Tuning a nanobody against a PilZ domain protein

The target is a PilZ domain-containing protein from Pseudomonadota, and the sequence used here may cover just one domain of it.

Target sequence: MQTCLSAIDARHANRHDVEYQVIAQHRRLGEFPLSIGNISASCFLGTHVRSLRRGDRVSMRLPVVGWIEAHLVWASDERAGFQFERLIRIDDFTDLLAALENK

Starting nanobody: EVQLVESGGGLVQPGGSLRLSCTTSTSGLRVVYMGWYRQAPGKQRELVASILSGGYTFYADSMKGRFTISRDNARNTVFLEMNNLTTEDTAVYYCNAYVMINPDKLREYWGQGTQVTVSS

Backbone model:
């Protein structure tokens, strides 16, 4: 999946707009809130991202999926693209979307 | 029920100091992030400083090292110590917190704001 490489990739049809804050962990920051603006099975757009750089790795807890790791691919203007370290299974992703949109 | 209670604002002369505080009442829910924003008349609200539960702090570049954020995790209270104040620091200061409402979700809360006025 190569749709994670730029801000333009955030507009692709496989992305779903969401408004959700999760607990994330980073070796330097510890626990922190991570805002997700859109998501696919392979990547997501972070918003209000201020203290991370390209290559930073985060772990986060998502509904249905549980703990998953991602790394920052690009950052601009407090927005950042993240790529998951594994693909989310389609059944789990469908349930995840329902959980995120219900909130 | 989550409530944010701010205090410490007021009128101060240039060069003076103020200490703002904000307590987040949560019935046992964990507060992951606490921060201060401000909004001056005619301007957009801007981040001043924030602090994570683990102690990591972030300051907006414009604060010139005059402001210090700290927190008391036992009381869920965040403080903003403001020193060497100038008229440009006049604004309404808002407390902000993210509270863990279940293992998978945070919710954002805001205080009502406290006025800080720096004037001769």
């Amino acid at each position: 999946m190569q749709t994670c490489l730029s801000a333009i990739d955030a507009r692709h049809a496989n992305r779903h707009d969401v408004e959700y804050q999760v607990i994330a962990q980073h070796r330097r920051l510890g626990e922190f809130p991570l805002s997700i603006g859109n998501i696919s099975a392979s990547c997501f757009l972070g918003t209000h991202v201020r203290s991370l750089r390209r290559g930073d790795r985060v772990s986060m807890r998502l509904p249905v999926v549980g703990w998953i790791e991602a790394h920052l691919v690009w950052a601009s203007d407090e927005r950042a693209g993240f790529q998951f370290e594994r693909l989310i299974r389609i059944d789990d992703f469908t349930d995840l979307l329902a959980a995120l949109e219900n909130k | 029920e989550v409530q944010l209670v701010e205090s410490g604002g007021g009128l101060v002369q240039p060069g003076g100091s103020l200490r703002l505080s904000c307590t987040t009442s949560t019935s046992g829910l964990r507060v992951v992030y606490m921060g201060w924003y401000r909004q001056a008349p005619g301007k957009q609200r801007e981040l001043v400083a924030s602090i994570l539960s683990g102690g990591y702090t972030f300051y907006a570049d414009s604060m010139k090292g005059r402001f210090t954020i700290s927190r008391d995790n036992a009381r869920n209270t965040v403080f903003l110590e403001m020193n060497n104040l100038t008229t440009e620091d006049t604004a309404v200061y808002y407390c902000n917190a993210y509270v863990m409402i279940n293992p998978d979700k945070l919710r954002e809360y805001w205080g009502q704001g406290t006025q800080v006025t720096v004037s001769s």

The site lies mostly on the target's strands, taking in Tyr20 through Ile23, Leu29, Glu31, Phe32, Pro33, Ser35 and Arg61. Loops add Arg28, Arg50, Ser51 and Lys103. The nanobody meets this surface with all three binding loops, CDR1, CDR2 and CDR3.

All structures and binding outcomes here are computed rather than measured. Each step makes one or more mutations in the best binder so far, called the reference.

Step 1. Met100Trp gives a binder predicted to be far looser than the reference. Met100, in CDR3, rests against target Ile23, and with tryptophan there is no reliable model of the complex. A rigid double ring may not fit where a flexible methionine does.

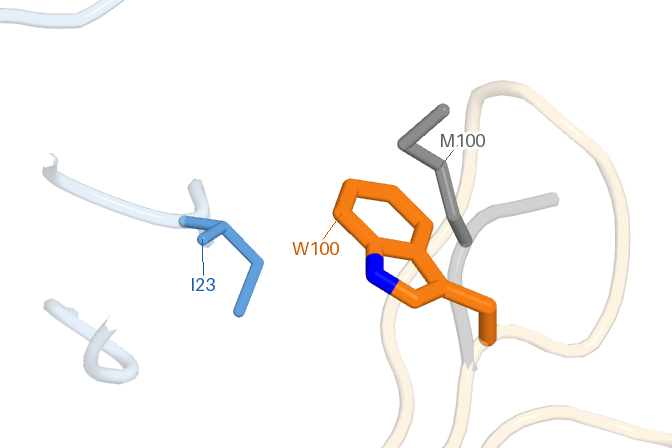
Met100Trp beside target Ile23, with the old side chain in gray, the new one in orange and the target in blue. Here and below, any dashes link polar atoms that lie close in one sampled model; the text follows the consensus of the predictions, so the two can differ.

Step 2. The predicted interface for Tyr56Ile is worse than that of the reference. This CDR2 tyrosine spans target Arg28, Leu29 and Ser51, while isoleucine reaches only Leu29. Nearby, binder Phe58 trades target Arg50 for Leu29 and Ser51, which apparently does not make up for the missing ring.

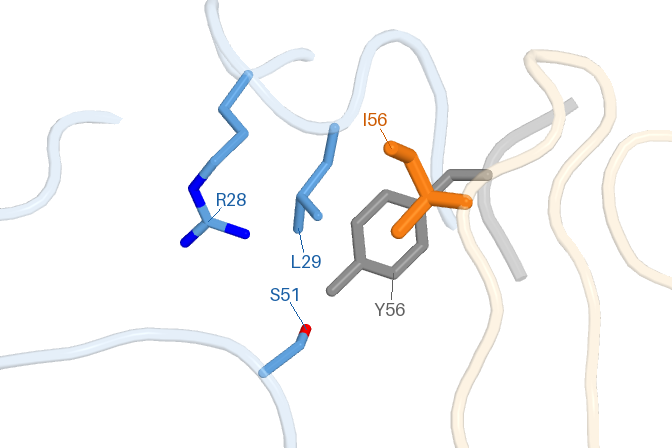
Tyr56Ile with target Arg28, Leu29 and Ser51.

Step 3. Tyr33Phe + Tyr56Ser + Lys105Thr + Leu106Phe is predicted to make the nanobody bind far worse. In the reference, binder Tyr33 touches target Pro33, binder Lys105 meets target Lys103, and binder Leu106 lies across target Val22, Ile23 and Pro33. The variant alters all three, strips the ring from position 56, and cannot be placed with confidence. No single mutation can be blamed.

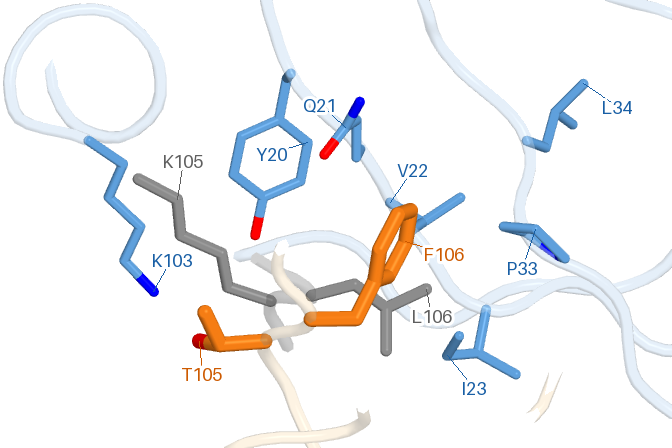
Leu106Phe and Lys105Thr among target residues including Val22, Ile23, Pro33 and Lys103.

Step 4. When Tyr56His enters the reference, predicted binding declines sharply. No dependable pose emerges. Histidine is aromatic, but its smaller, more polar ring may be a poor substitute for tyrosine against target Arg28, Leu29 and Ser51.

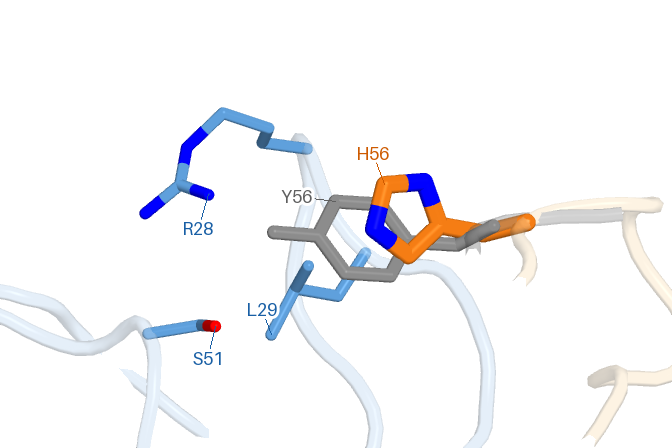
Tyr56His with target Arg28, Leu29 and Ser51.

Step 5. Phe58Leu + Tyr98Arg + Asp104Tyr + Leu106Met is expected to leave the binder much looser. The set replaces the rings lying against target Arg50 (binder Phe58) and target Gln21 and Pro33 (binder Tyr98). It also removes the charge that pairs binder Asp104 with target Arg61 and changes the side chain facing target Val22 and Ile23. The resulting model is too uncertain to separate these effects.

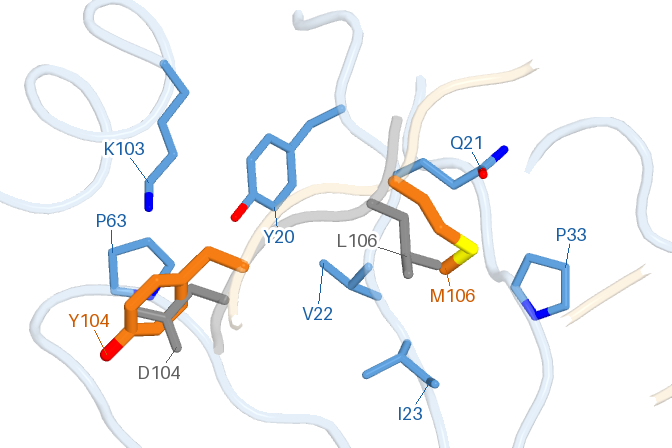
Leu106Met and Asp104Tyr near target Tyr20 through Ile23, Pro33 and Pro63.

Step 6. The modelled interface for Val32Ile + Phe58Asp + Pro103Leu + Asp104Ala is better, and this design becomes the reference. Binder Ile32 keeps valine's contacts with target Glu31 and Phe32. Binder Asp58 forms a salt bridge, a pairing of opposite charges, with target Arg50, which phenylalanine only leaned on. In CDR3, Leu103 just grazes target Ile23, while Ala104 gives up the salt bridge to target Arg61 but keeps a backbone hydrogen bond to target Tyr20. The new charge pair is a plausible source of the gain, though the four mutations share the credit.

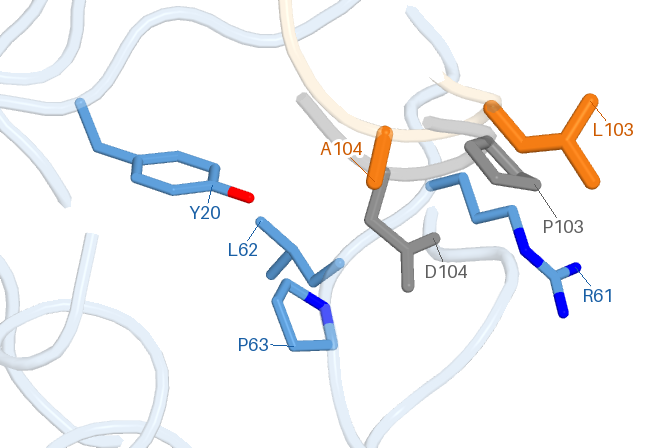
Asp104Ala and Pro103Leu with target Tyr20, Arg61, Leu62 and Pro63.

Step 7. Arg30Lys + Ile32Glu + Tyr56Met + Ala104Asn makes the nanobody bind far worse in the prediction. No trustworthy complex results, so any explanation rests on the old contacts. Glutamate puts a negative charge near target Glu31, just as that residue's salt-bridge partner, binder Arg30, is replaced. The binder also loses its Tyr56 ring and gains a larger side chain where its backbone bonds to target Tyr20.

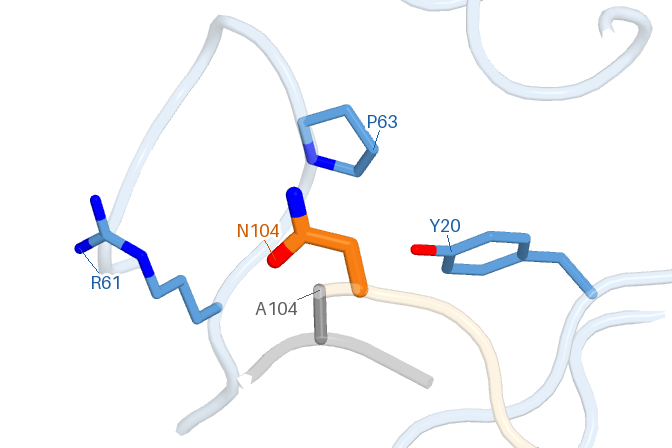
Ala104Asn with target Tyr20, Arg61 and Pro63.

Step 8. With Ile32Arg introduced into the reference, computed binding falls steeply. The CDR1 isoleucine sits against target Glu31 and Phe32. Arginine might seem a natural partner for that glutamate, yet the variant finds no convincing pose, suggesting that compact nonpolar packing matters more here than an opposite charge.

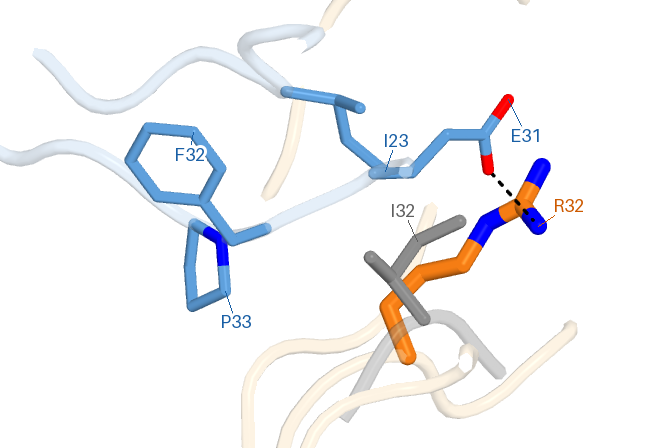
Ile32Arg with target Ile23, Glu31, Phe32 and Pro33.

Step 9. Leu106Ala yields a binder predicted to be tighter, and it is carried forward. Leucine's contacts with target Ile23 and Pro33 give way to a backbone-to-backbone hydrogen bond with target Gln21. Binder Ala104 swaps its bond to target Tyr20 for one with the backbone of target Ile23, and binder Ile32 takes over the packing leucine left behind. Binder Lys105 stops packing against target Lys103. The smaller side chain probably lets CDR3 settle along the target strand.

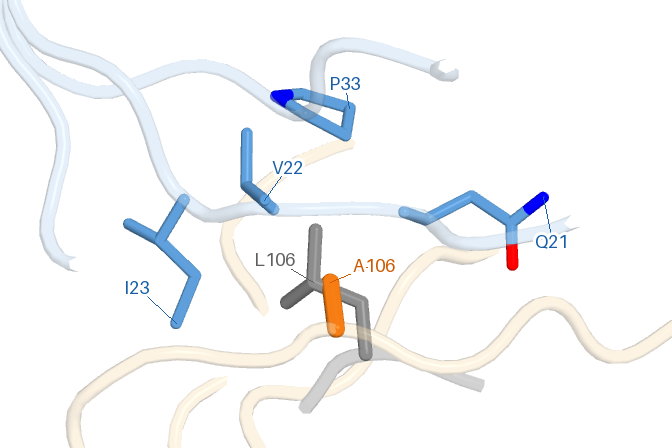
Leu106Ala with target Gln21, Val22, Ile23 and Pro33.

Step 10. The computed interface for Ile32Asp is far worse than that of the reference. Binder Ile32 now touches target Ile23, Glu31 and Pro33, so aspartate would face two nonpolar residues and a like charge. That mismatch may be why the complex cannot be modelled reliably.

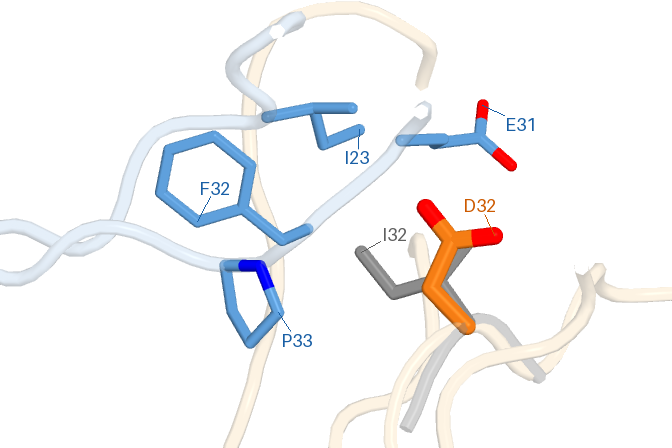
Ile32Asp laid onto the earlier design's pose, with target Ile23, Glu31, Phe32 and Pro33.

Step 11. Leu52Arg + Tyr56Leu + Asp58Asn + Lys105Arg is expected to make binding much worse. It puts a charge where binder Leu52 meets hydrophobic target Leu29 and Phe32, removes the ring at position 56, and neutralizes the partner of target Arg50. It also replaces the lysine lying against target Tyr20. With no credible pose, each remains only a possible cause.

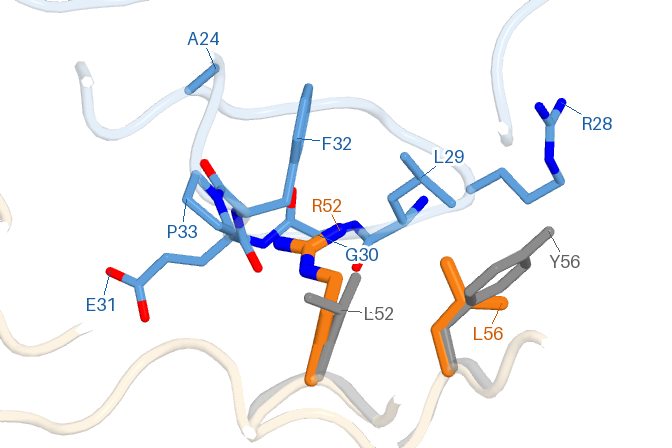
Leu52Arg and Tyr56Leu laid onto the earlier design's pose, near target Arg28, Leu29 and Phe32.

Step 12. When Arg30Asp + Ile32Pro + Leu103Phe + Lys105Val is introduced, predicted binding drops a long way. The binder's placement becomes uncertain. Reversing the charge at position 30 could turn attraction to target Glu31 into repulsion, and proline could distort CDR1. The CDR3 mutations, near target Ile23 and Tyr20, may contribute too.

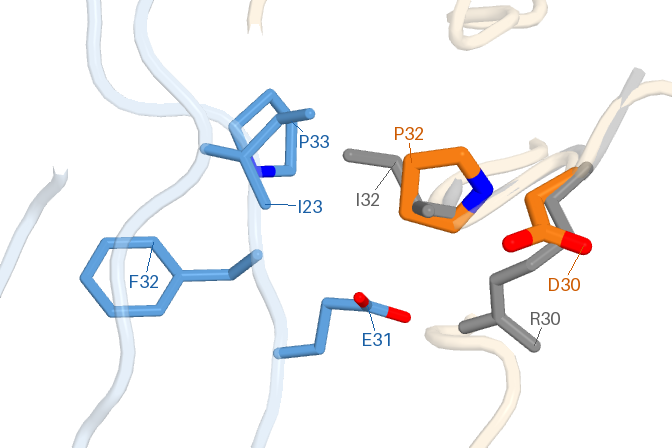
Ile32Pro and Arg30Asp laid onto the earlier design's pose, with target Ile23, Glu31, Phe32 and Pro33.

Step 13. Tyr98Trp gives a binder modelled as tighter, making it the new reference. By this stage the tyrosine touches only target Pro33, whereas tryptophan reaches both Pro33 and Gln21. The broader ring appears to outweigh the loss of the backbone hydrogen bond between binder Ala106 and target Gln21.

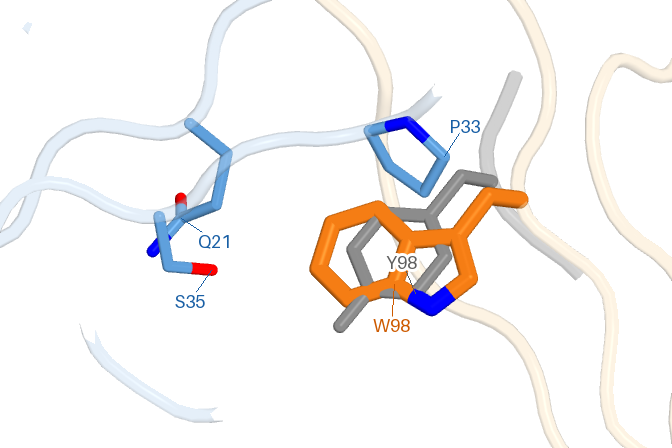
Tyr98Trp with target Gln21, Pro33 and Ser35.

Step 14. The predicted interface for Tyr33Ile + Leu52Ile + Met100Ile + Lys105Arg is far worse. In the reference, binder Tyr33 covers target Pro33, binder Leu52 meets target Leu29 and Phe32, and binder Met100 and Lys105 touch target Ile23 and Tyr20 respectively. Isoleucine branches close to the backbone and may fit these spots badly, but without a reliable structure the cause stays open.

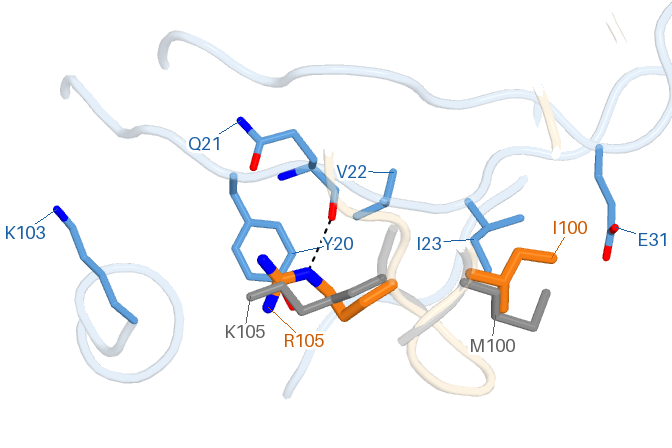
Lys105Arg and Met100Ile with target Tyr20 through Ile23, Glu31 and Lys103.

Step 15. Tyr56Thr is computed to make the nanobody bind worse. Like isoleucine earlier, threonine holds on to target Leu29 but misses Arg28 and Ser51, presumably for lack of reach. A hydrogen bond that the reference makes between binder Ser53 and target Glu31 also disappears.

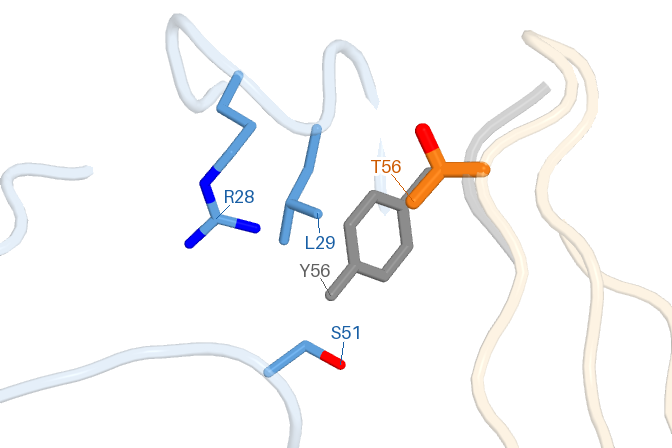
Tyr56Thr with target Arg28, Leu29 and Ser51.

Step 16. When Ala104Leu goes into the reference, modelled binding declines heavily. Leucine keeps the contact with target Arg61 and adds Pro63, but loses the backbone hydrogen bond to target Ile23. The bond from binder Ser53 to target Glu31 goes as well. The extra packing seems a poor trade for the backbone pairing.

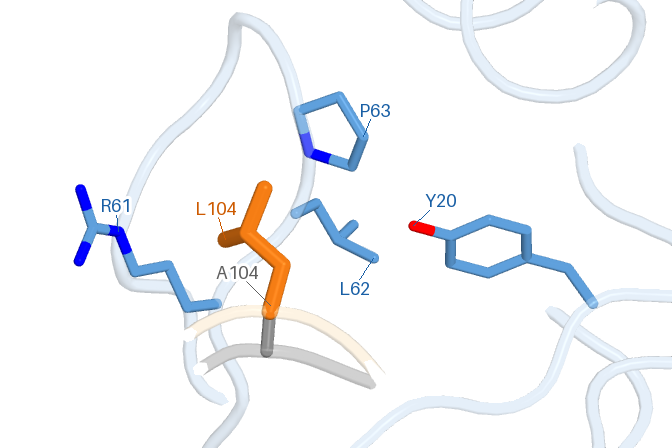
Ala104Leu with target Tyr20, Arg61, Leu62 and Pro63.

Step 17. Tyr56Gln + Trp98Lys + Ala104Phe + Lys105Leu is predicted to be about on par with the reference, which stays in place. Binder Gln56 reaches only target Leu29, while binder Lys98 and Leu105 keep their predecessors' partners. Binder Phe104 retains the backbone bond to target Ile23 and spreads over target Arg61, Leu62 and Pro63, so size alone cannot explain step 16. Elsewhere, the backbones of binder Tyr59 and Ala106 gain bonds to target Arg50 and Gln21, while binder Ile32 loses some packing and Ser53 its hydrogen bond. Gains and losses may simply cancel.

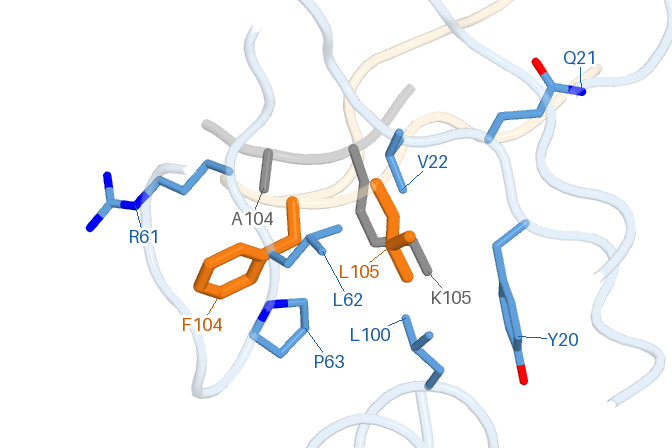
Ala104Phe and Lys105Leu near target Tyr20, Arg61, Leu62 and Pro63.

Step 18. The computed interface for Leu103Pro is roughly equal to that of the reference, so leucine stays. Either residue only brushes target Ile23, and a new contact between binder Ala106 and that isoleucine makes no evident difference. Since this restores the original proline, Pro103Leu probably added little in step 6.

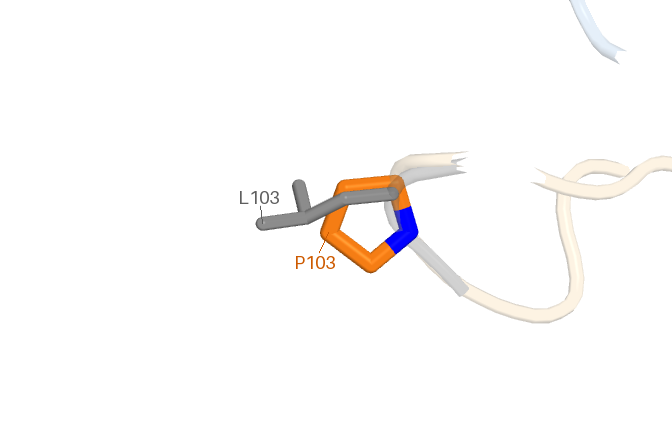
Leu103Pro, with no target residue close enough to be drawn.

The best design is the one from step 13, carrying Val32Ile + Phe58Asp + Tyr98Trp + Pro103Leu + Asp104Ala + Leu106Ala. Its interface is modelled with confidence, and it is predicted to bind far better than the starting nanobody.

Final nanobody: EVQLVESGGGLVQPGGSLRLSCTTSTSGLRVIYMGWYRQAPGKQRELVASILSGGYTDYADSMKGRFTISRDNARNTVFLEMNNLTTEDTAVYYCNAWVMINLAKAREYWGQGTQVTVSS

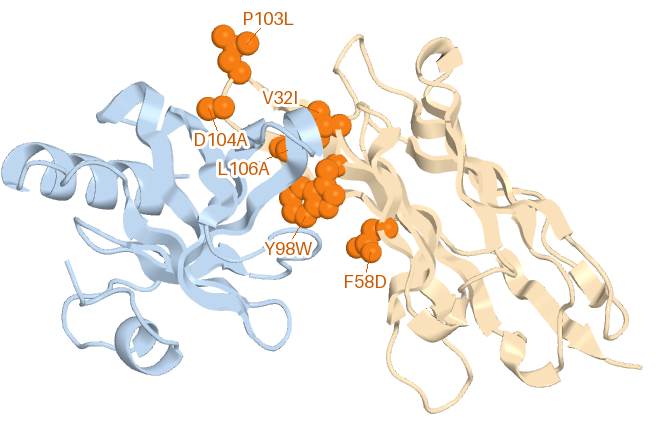
The whole final complex, with the target in pale blue, the binder in pale orange and side chains that differ from the start as orange spheres.

What does this target want from a binder? The predictions favor well-fitted nonpolar packing over target Ile23, Leu29, Phe32 and Pro33. On the binder, that means a compact hydrophobic residue at 32, retention of Tyr33, Leu52 and Met100, and broad rings at 56 and 98, although those two can be replaced without net loss in one combination. Around this core, the favored design pairs binder Arg30 with target Glu31 and binder Asp58 with target Arg50.

In CDR3, the predictions favor a small residue at 106 and a residue at 104 that preserves backbone pairing with target Ile23, while 103 accepts leucine or proline. They argue against either charge at binder position 32, tryptophan at 100, leucine at 104, and shrinking Tyr56 without compensation elsewhere.